# Side-chain replacements in a minibinder against the chromosome replication initiation inhibitor protein

A tyrosine lies at the heart of this site on the chromosome replication initiation inhibitor protein, on a helical surface that mixes nonpolar side chains with glutamates. A 91-residue minibinder met this surface through its first and third helices. All structures and effects described here were predicted, not measured, and real binding may differ.

Target sequence: MFLEPKSINGFLAIIDNGNFDKAAKILNITTSALSIRVSSLEKTMGEKLLIRTRPFSLTKAGEIFYEYALEFKKMESSLKQKLNELAE

Starting binder, the initial lead: SSDEEEKLEQLDLFLLKFLRVTRMGDLGVKRLKEVGAAKEDIDEVKRKKKEGIKEILKVLKKGPEEATKVLDKAFTELLRIAIKGLLRALQ

Backbone model:
Amino acid sequence: MFLEPKSINGFLAIIDNGNFDKAAKILNITTSALSIRVSSLEKTMGEKLLIRTRPFSLTKAGEIFYEYALEFKKMESSLKQKLNELAE
Amino acid sequence: SSDEEEKLEQLDLFLLKFLRVTRMGDLGVKRLKEVGAAKEDIDEVKRKKKEGIKEILKVLKKGPEEATKVLDKAFTELLRIAIKGLLRALQ
């Protein structure tokens, strides 16, 4: 069981947009599909990351994971930049 | 040649995934030290980082699919261990 980019991106979208429904719309998937991505991420990590109230809240593990998720996205952006520089 | 360009892209992807493992391991150690975590938790992250690097080196010649699986596994395990150690320290 490995961390998948789509599950990390789903988690980030929920936090960035403030709720599941908005994040699902932005990702062009159903809210059920987004919920499954978050549950899969939580299973892979062995920790609950979100408390699914209205409004949702982060667990302590979720707050820590958010920091690592941002670094993950930063590394992806750095790769795209380096690949563009090599093609020039 | 296009063959040389393909090899460069594969190397860059490998280096990104390799850096992902090392940087996430280093971030884990840094955060654990900042919060005064137990030495055992810090050492476990250091150990898993080293184990991941050694496993990656063993599979380099097997090709990109196997190397990617090893890198993804190492990244996932490092993150799990770092988060568990931080949770223990913050309680």

## 1. D12I and M24R

Together, D12I and M24R in helix 1 were computed to be strongly unfavorable. Binder Asp12 had touched target Leu83, while binder Met24 lay among target Tyr68, Glu71, Phe72 and Met75. The mutant could not be placed reliably. A charge in that largely nonpolar patch may have been costly, although the replacements were not separated.

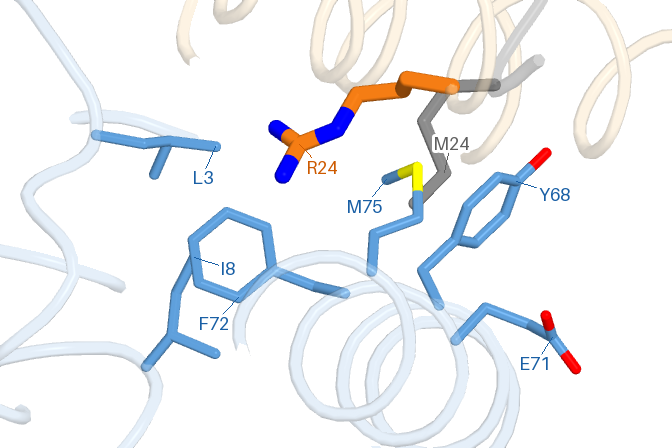
M24R near target Tyr68, Glu71, Phe72 and Met75, with the old side chain gray, the new one orange and target residues blue. These views use one predicted model apiece and draw its polar contacts as dashes; the text follows the consensus of the predictions, so the two can differ.

## 2. L13E and R23Y

Combining L13E and R23Y in helix 1 left predicted binding essentially unchanged. Binder position 13 lost a marginal contact with target Leu79. Binder Tyr23 stayed against target Met75 and exchanged arginine's salt bridge to target Glu71 for a hydrogen bond, suggesting that the charge was dispensable. Neither replacement was kept.

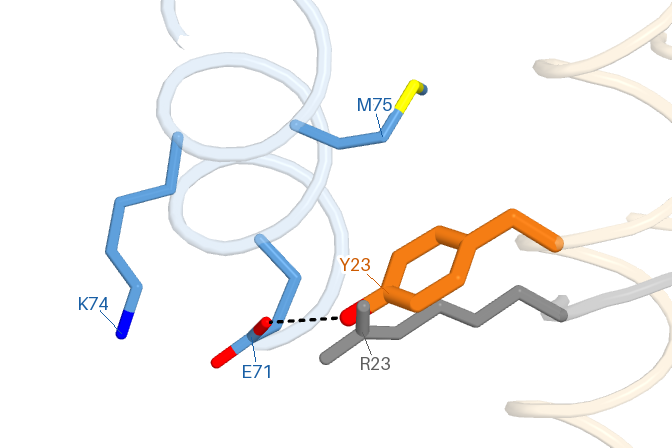
R23Y beside target Glu71, Lys74 and Met75.

## 3. D72G

D72G in helix 3 made binding less likely, by the model. Aspartate had rested against target Phe2, which glycine only grazed. Both the lost contact and glycine's weak helix preference may have contributed.

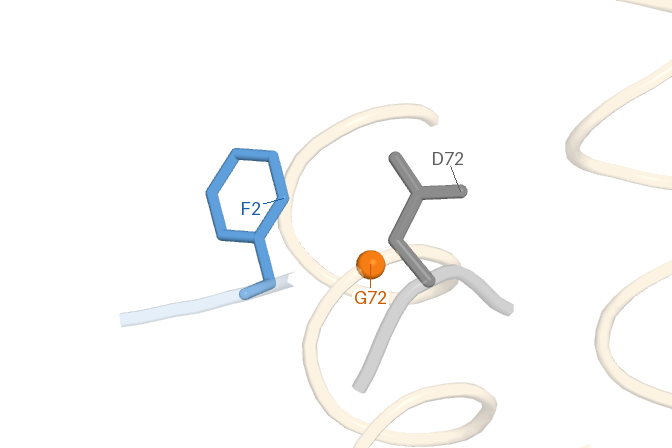
D72G beside target Phe2.

## 4. R80D

The helix 3 replacement R80D was computed to be highly unfavorable. Arginine had lain against target Met45, and no dependable arrangement emerged with aspartate. The shorter side chain presumably could not cover the methionine, and its charge may have suited this acidic surface poorly.

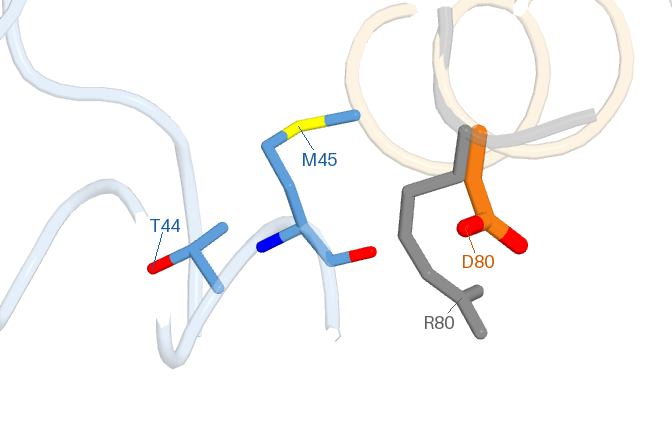
R80D near target Thr44 and Met45.

## 5. G28P and D72Y

The mutant carrying G28P and D72Y was computed to be about level with the current lead and was not retained. In helix 1, binder Pro28 leaned on target Tyr68, replacing glycine's backbone hydrogen bond. Binder Tyr72 left target Phe2 for a patch including Leu3, Pro5 and Phe72, and hydrogen-bonded to target Glu76. The binder shifted and lost several helix 1 contacts, perhaps offsetting these gains.

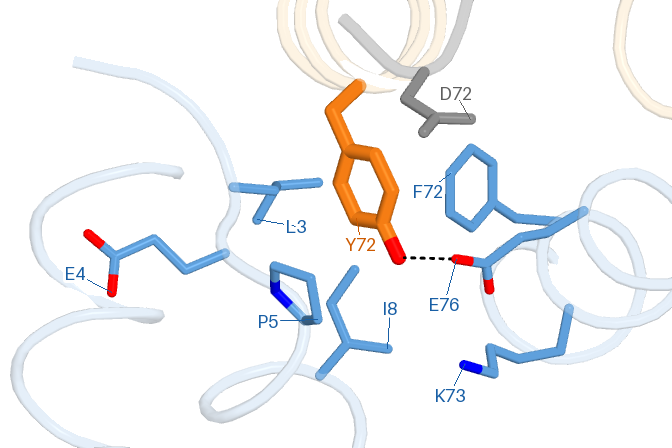
D72Y near target Leu3, Pro5, Phe72 and Glu76, with the old binder overlaid on the new pose.

## 6. T76I and L87V

With T76I and L87V in helix 3, the mutant was less likely to bind, by the model. Binder Ile76 still touched target Phe2 and Leu3 and reached Thr44, but lacked the hydroxyl that had bonded to the Leu3 backbone. Binder Val87 retained target Ala61 and Ile64 while losing Glu47 and Lys60. Either loss could have mattered.

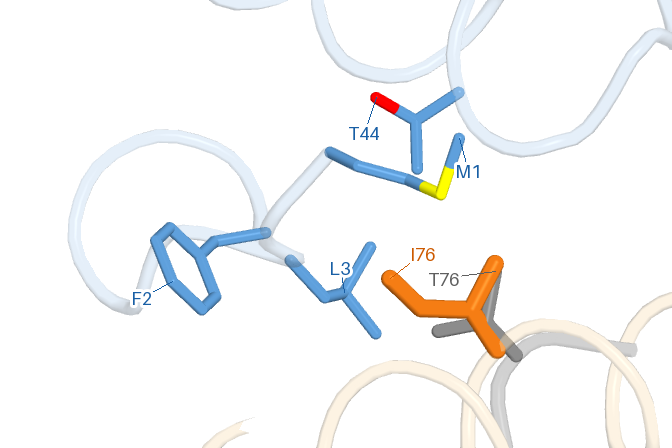
T76I near target Phe2, Leu3 and Thr44.

## 7. K84A

K84A in helix 3 was computed to be neutral and was not adopted. Alanine gave up lysine's salt bridge to target Glu47 and made no lasting contact. Such ion pairs often contribute little when water competes for both charges, which may have applied here.

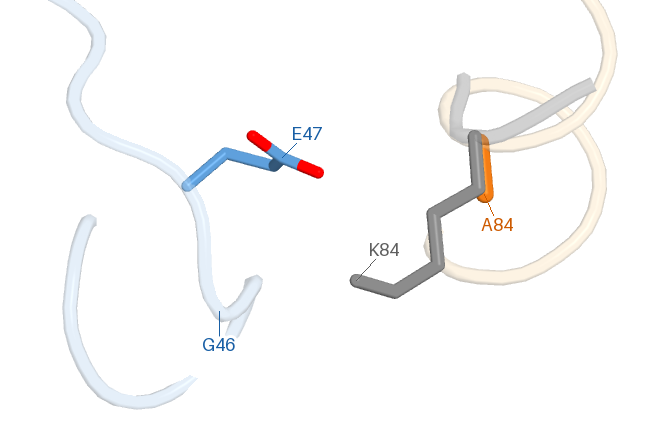
K84A near target Gly46 and Glu47.

## 8. L27D and R31M

By the model, L27D and R31M in helix 1 made binding far less likely. Binder Leu27 had covered target Tyr68 and Glu71, and binder Arg31 had paired with target Glu67. The mutant's placement was uncertain. Adding an acid while removing a base plausibly caused repulsion from these glutamates, besides sacrificing leucine's packing.

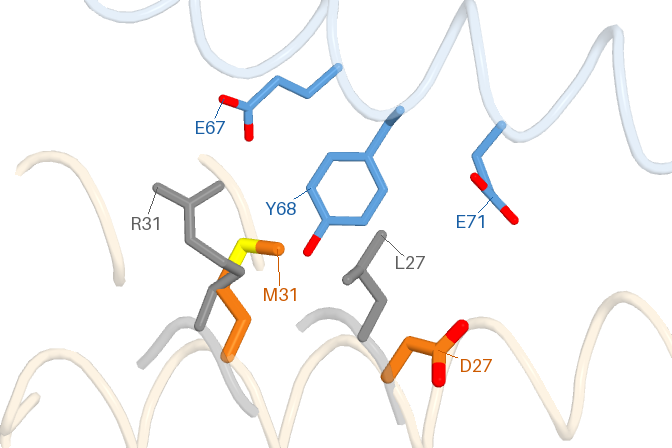
L27D and R31M opposite target Glu67, Tyr68 and Glu71.

## 9. R20A and L79I

R20A in helix 1 and L79I in helix 3 were jointly computed to be favorable, and this mutant became the current lead. Binder Ala20 preserved arginine's contacts with target Phe72 and Met75. Binder Ile79 lost target Leu3 but remained against Met45, Phe65 and Tyr68. A small, uncharged residue may have suited the surface facing position 20, although neither replacement could be credited alone.

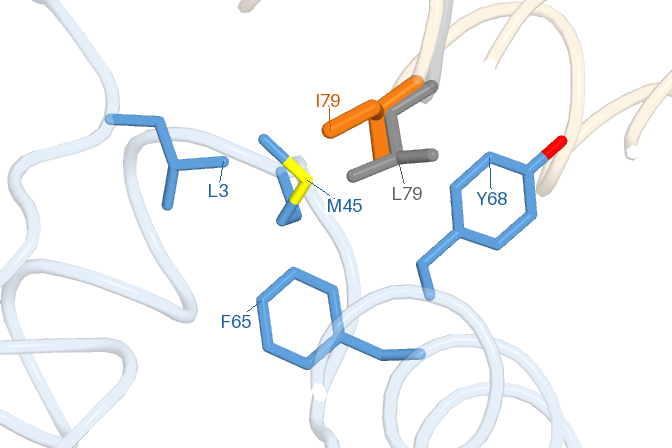
L79I among target Leu3, Met45, Phe65 and Tyr68.

## 10. L16I and I79Y

Introducing L16I and I79Y was computed to be very unfavorable. In helix 1, binder Ile16 kept target Phe72, Glu76 and Leu79 but lost Met75. Binder Tyr79 retained isoleucine's partners and added target Leu3. These modest changes did not explain the large penalty, though a bulky ring with a hydroxyl may have fitted the nonpolar pocket poorly.

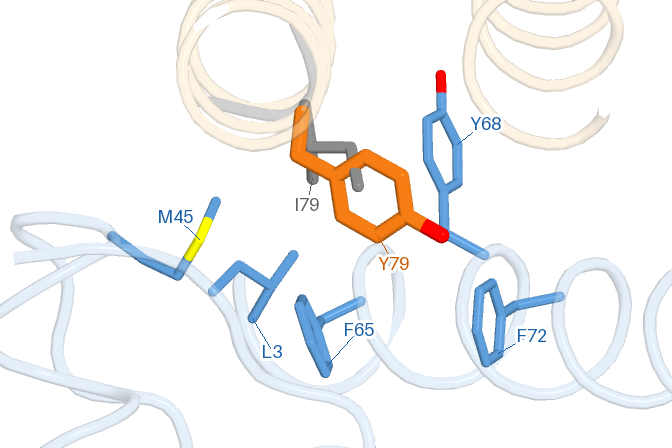
I79Y among target Leu3, Met45, Phe65 and Tyr68.

## 11. R23K and L86T

The R23K and L86T mutant was more likely to bind, by the model, and became the current lead. Binder Lys23 kept target Met75 without the salt bridge to Glu71, while binder Thr86, in helix 3, touched target Ile64 as leucine had. Elsewhere, binder Leu19 reached target Met75 and Leu79. The benefit may have been indirect, since the replaced residues gained no contacts.

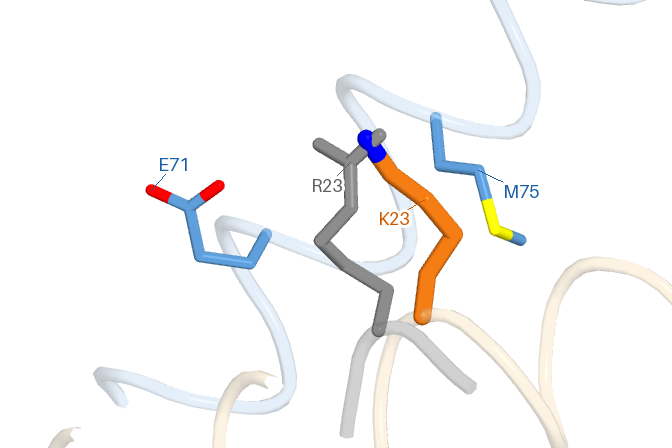
R23K beside target Glu71 and Met75.

## 12. T76I

On its own, T76I was computed to be unfavorable. Binder Ile76 touched target Met45 but forfeited threonine's hydrogen bond to the target Leu3 backbone. Mutant 6 had lost the same bond, suggesting that extra nonpolar contact could not compensate for the hydroxyl.

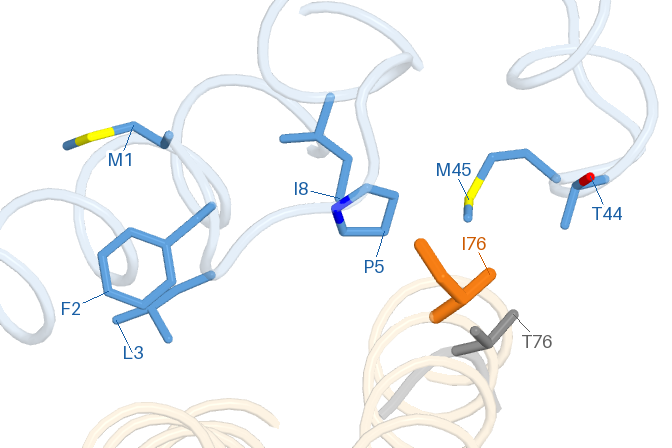
T76I near target Phe2, Leu3 and Met45.

## 13. L16E and A20R

L16E with A20R lowered the modelled likelihood of binding. Binder Glu16 lost leucine's contact with target Phe72 and brought a negative charge near target Glu76. The restored binder Arg20 formed a salt bridge with that glutamate but lost target Met75. The new pair apparently did not outweigh the repulsion and lost packing.

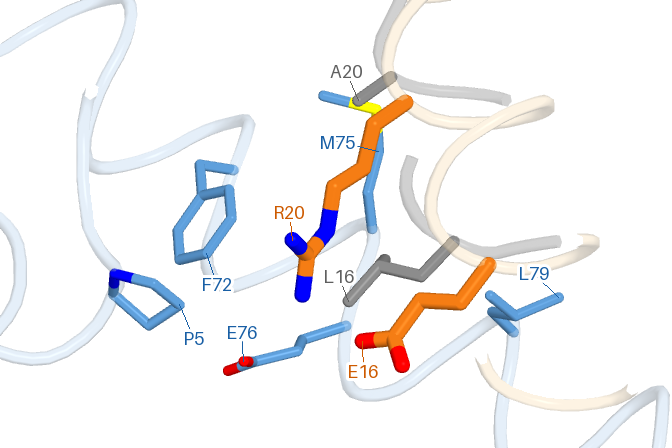
L16E and A20R near target Phe72, Met75, Glu76 and Leu79.

## 14. L19K and K69S

A mutant with L19K in helix 1 and K69S in helix 3 was much less likely to bind, by the model. Binder Leu19 had rested on target Met75 and Leu79, whereas lysine found no stable partner. Binder Leu16 and Ala20 also left target Phe72. Position 69 only brushed target Phe2 in either form, making the loss of leucine the likelier, though unproven, cause.

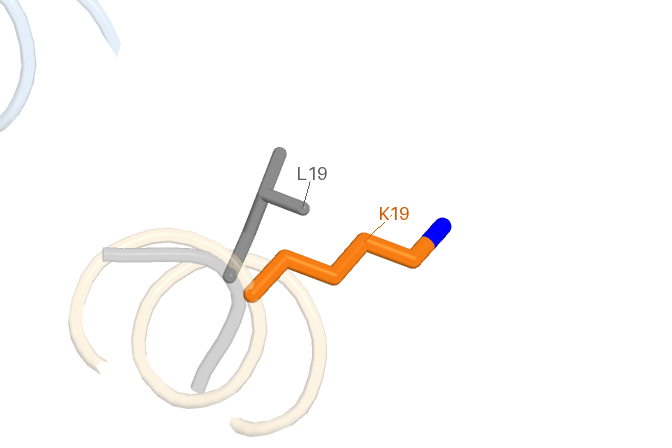
L19K, with the old binder overlaid on the new pose and no target residue near enough to draw.

## 15. D12I and I83V

D12I and I83V made no appreciable difference to predicted binding, so the current lead stood. Binder Ile12 touched target Leu83 just as aspartate had. In helix 3, binder Val83 kept target Ala61, Ile64 and Phe65 and added Met45 and Tyr68. The tolerance of D12I here pointed toward M24R as the main liability in mutant 1.

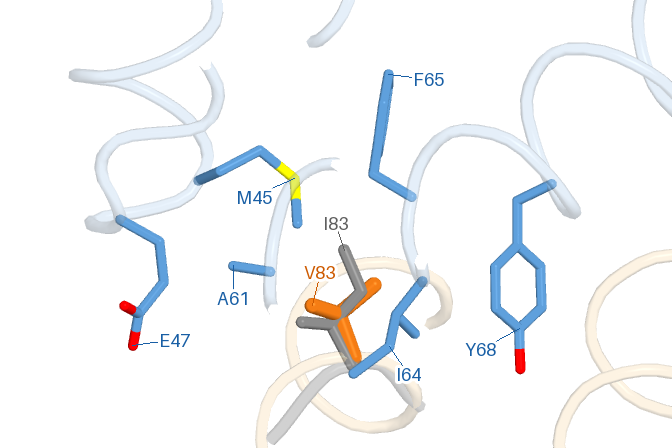
I83V among target Met45, Ala61, Ile64, Phe65 and Tyr68.

## 16. G28I and D72K

The pairing of G28I and D72K was computed to be favorable, and both entered the current lead. Binder Ile28 settled against target Tyr68, which glycine had scarcely reached. Binder Lys72 kept target Phe2 and added a salt bridge to Glu4, while binder Lys17 paired with target Glu76. Fuller packing and better charge matching may both have helped.

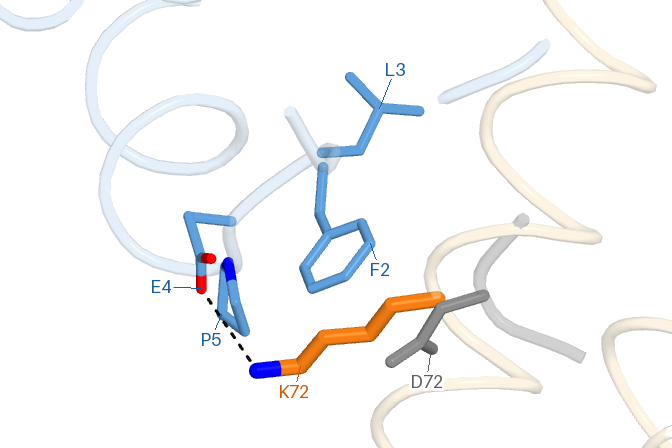
D72K near target Phe2 and Glu4.

## 17. K17Y

K17Y in helix 1 made binding more likely, by the model, and was kept. Binder Tyr17 traded lysine's salt bridge to target Glu76 for contact with target Phe72 and a hydrogen bond to the target Leu3 backbone. Tyrosine probably suited this spot because its ring could meet an aromatic neighbor while its hydroxyl reached the loop.

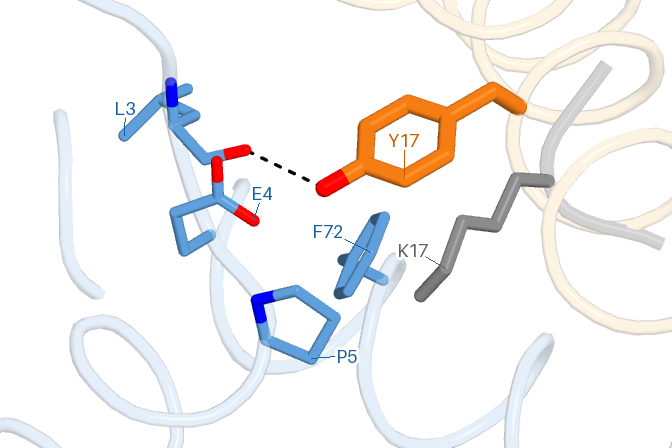
K17Y near target Leu3 and Phe72, with the old binder overlaid on the new pose.

## The final design and the target's preferences

Mutant 17 was the best overall, carrying K17Y, R20A, R23K, G28I, D72K, L79I and L86T. By the model, it was far more likely to bind than the start, and its interface was predicted with confidence.

Final binder: SSDEEEKLEQLDLFLLYFLAVTKMGDLIVKRLKEVGAAKEDIDEVKRKKKEGIKEILKVLKKGPEEATKVLKKAFTELIRIAIKGTLRALQ

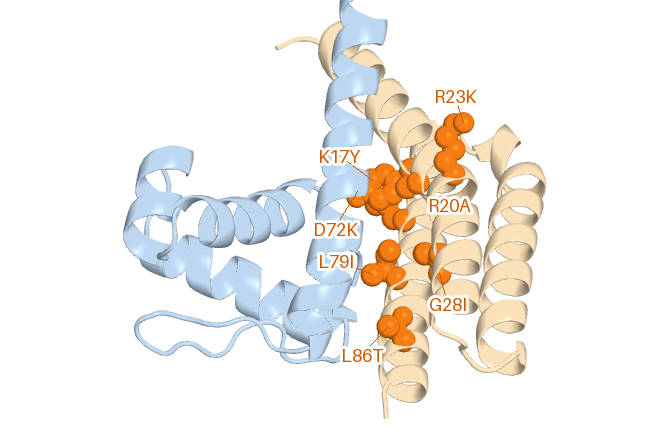
The final complex, with the target pale blue, the binder pale orange and side chains differing from the start as orange spheres.

In binder helix 1, the predictions favored a nonpolar face of Leu16, Leu19, Ala20, Met24, Leu27 and Ile28 along target Tyr68, Phe72 and Met75. In helix 3, they favored aliphatic residues at 79 and 83 against target Met45 and Phe65, with arginine at 80. The target's N-terminal loop was best served by hydroxyl-bearing binder Tyr17 and Thr76, which bonded to its backbone, and by binder Lys72 opposite target Glu4. Salt bridges from binder positions 23 and 84 appeared optional.

The predictions disfavored glycine at binder position 72, isoleucine at 76 and aspartate at 80. On the less direct evidence of paired replacements, they also argued against tyrosine at 79, acids at 16 and 27, and positive charges at 19 and 24.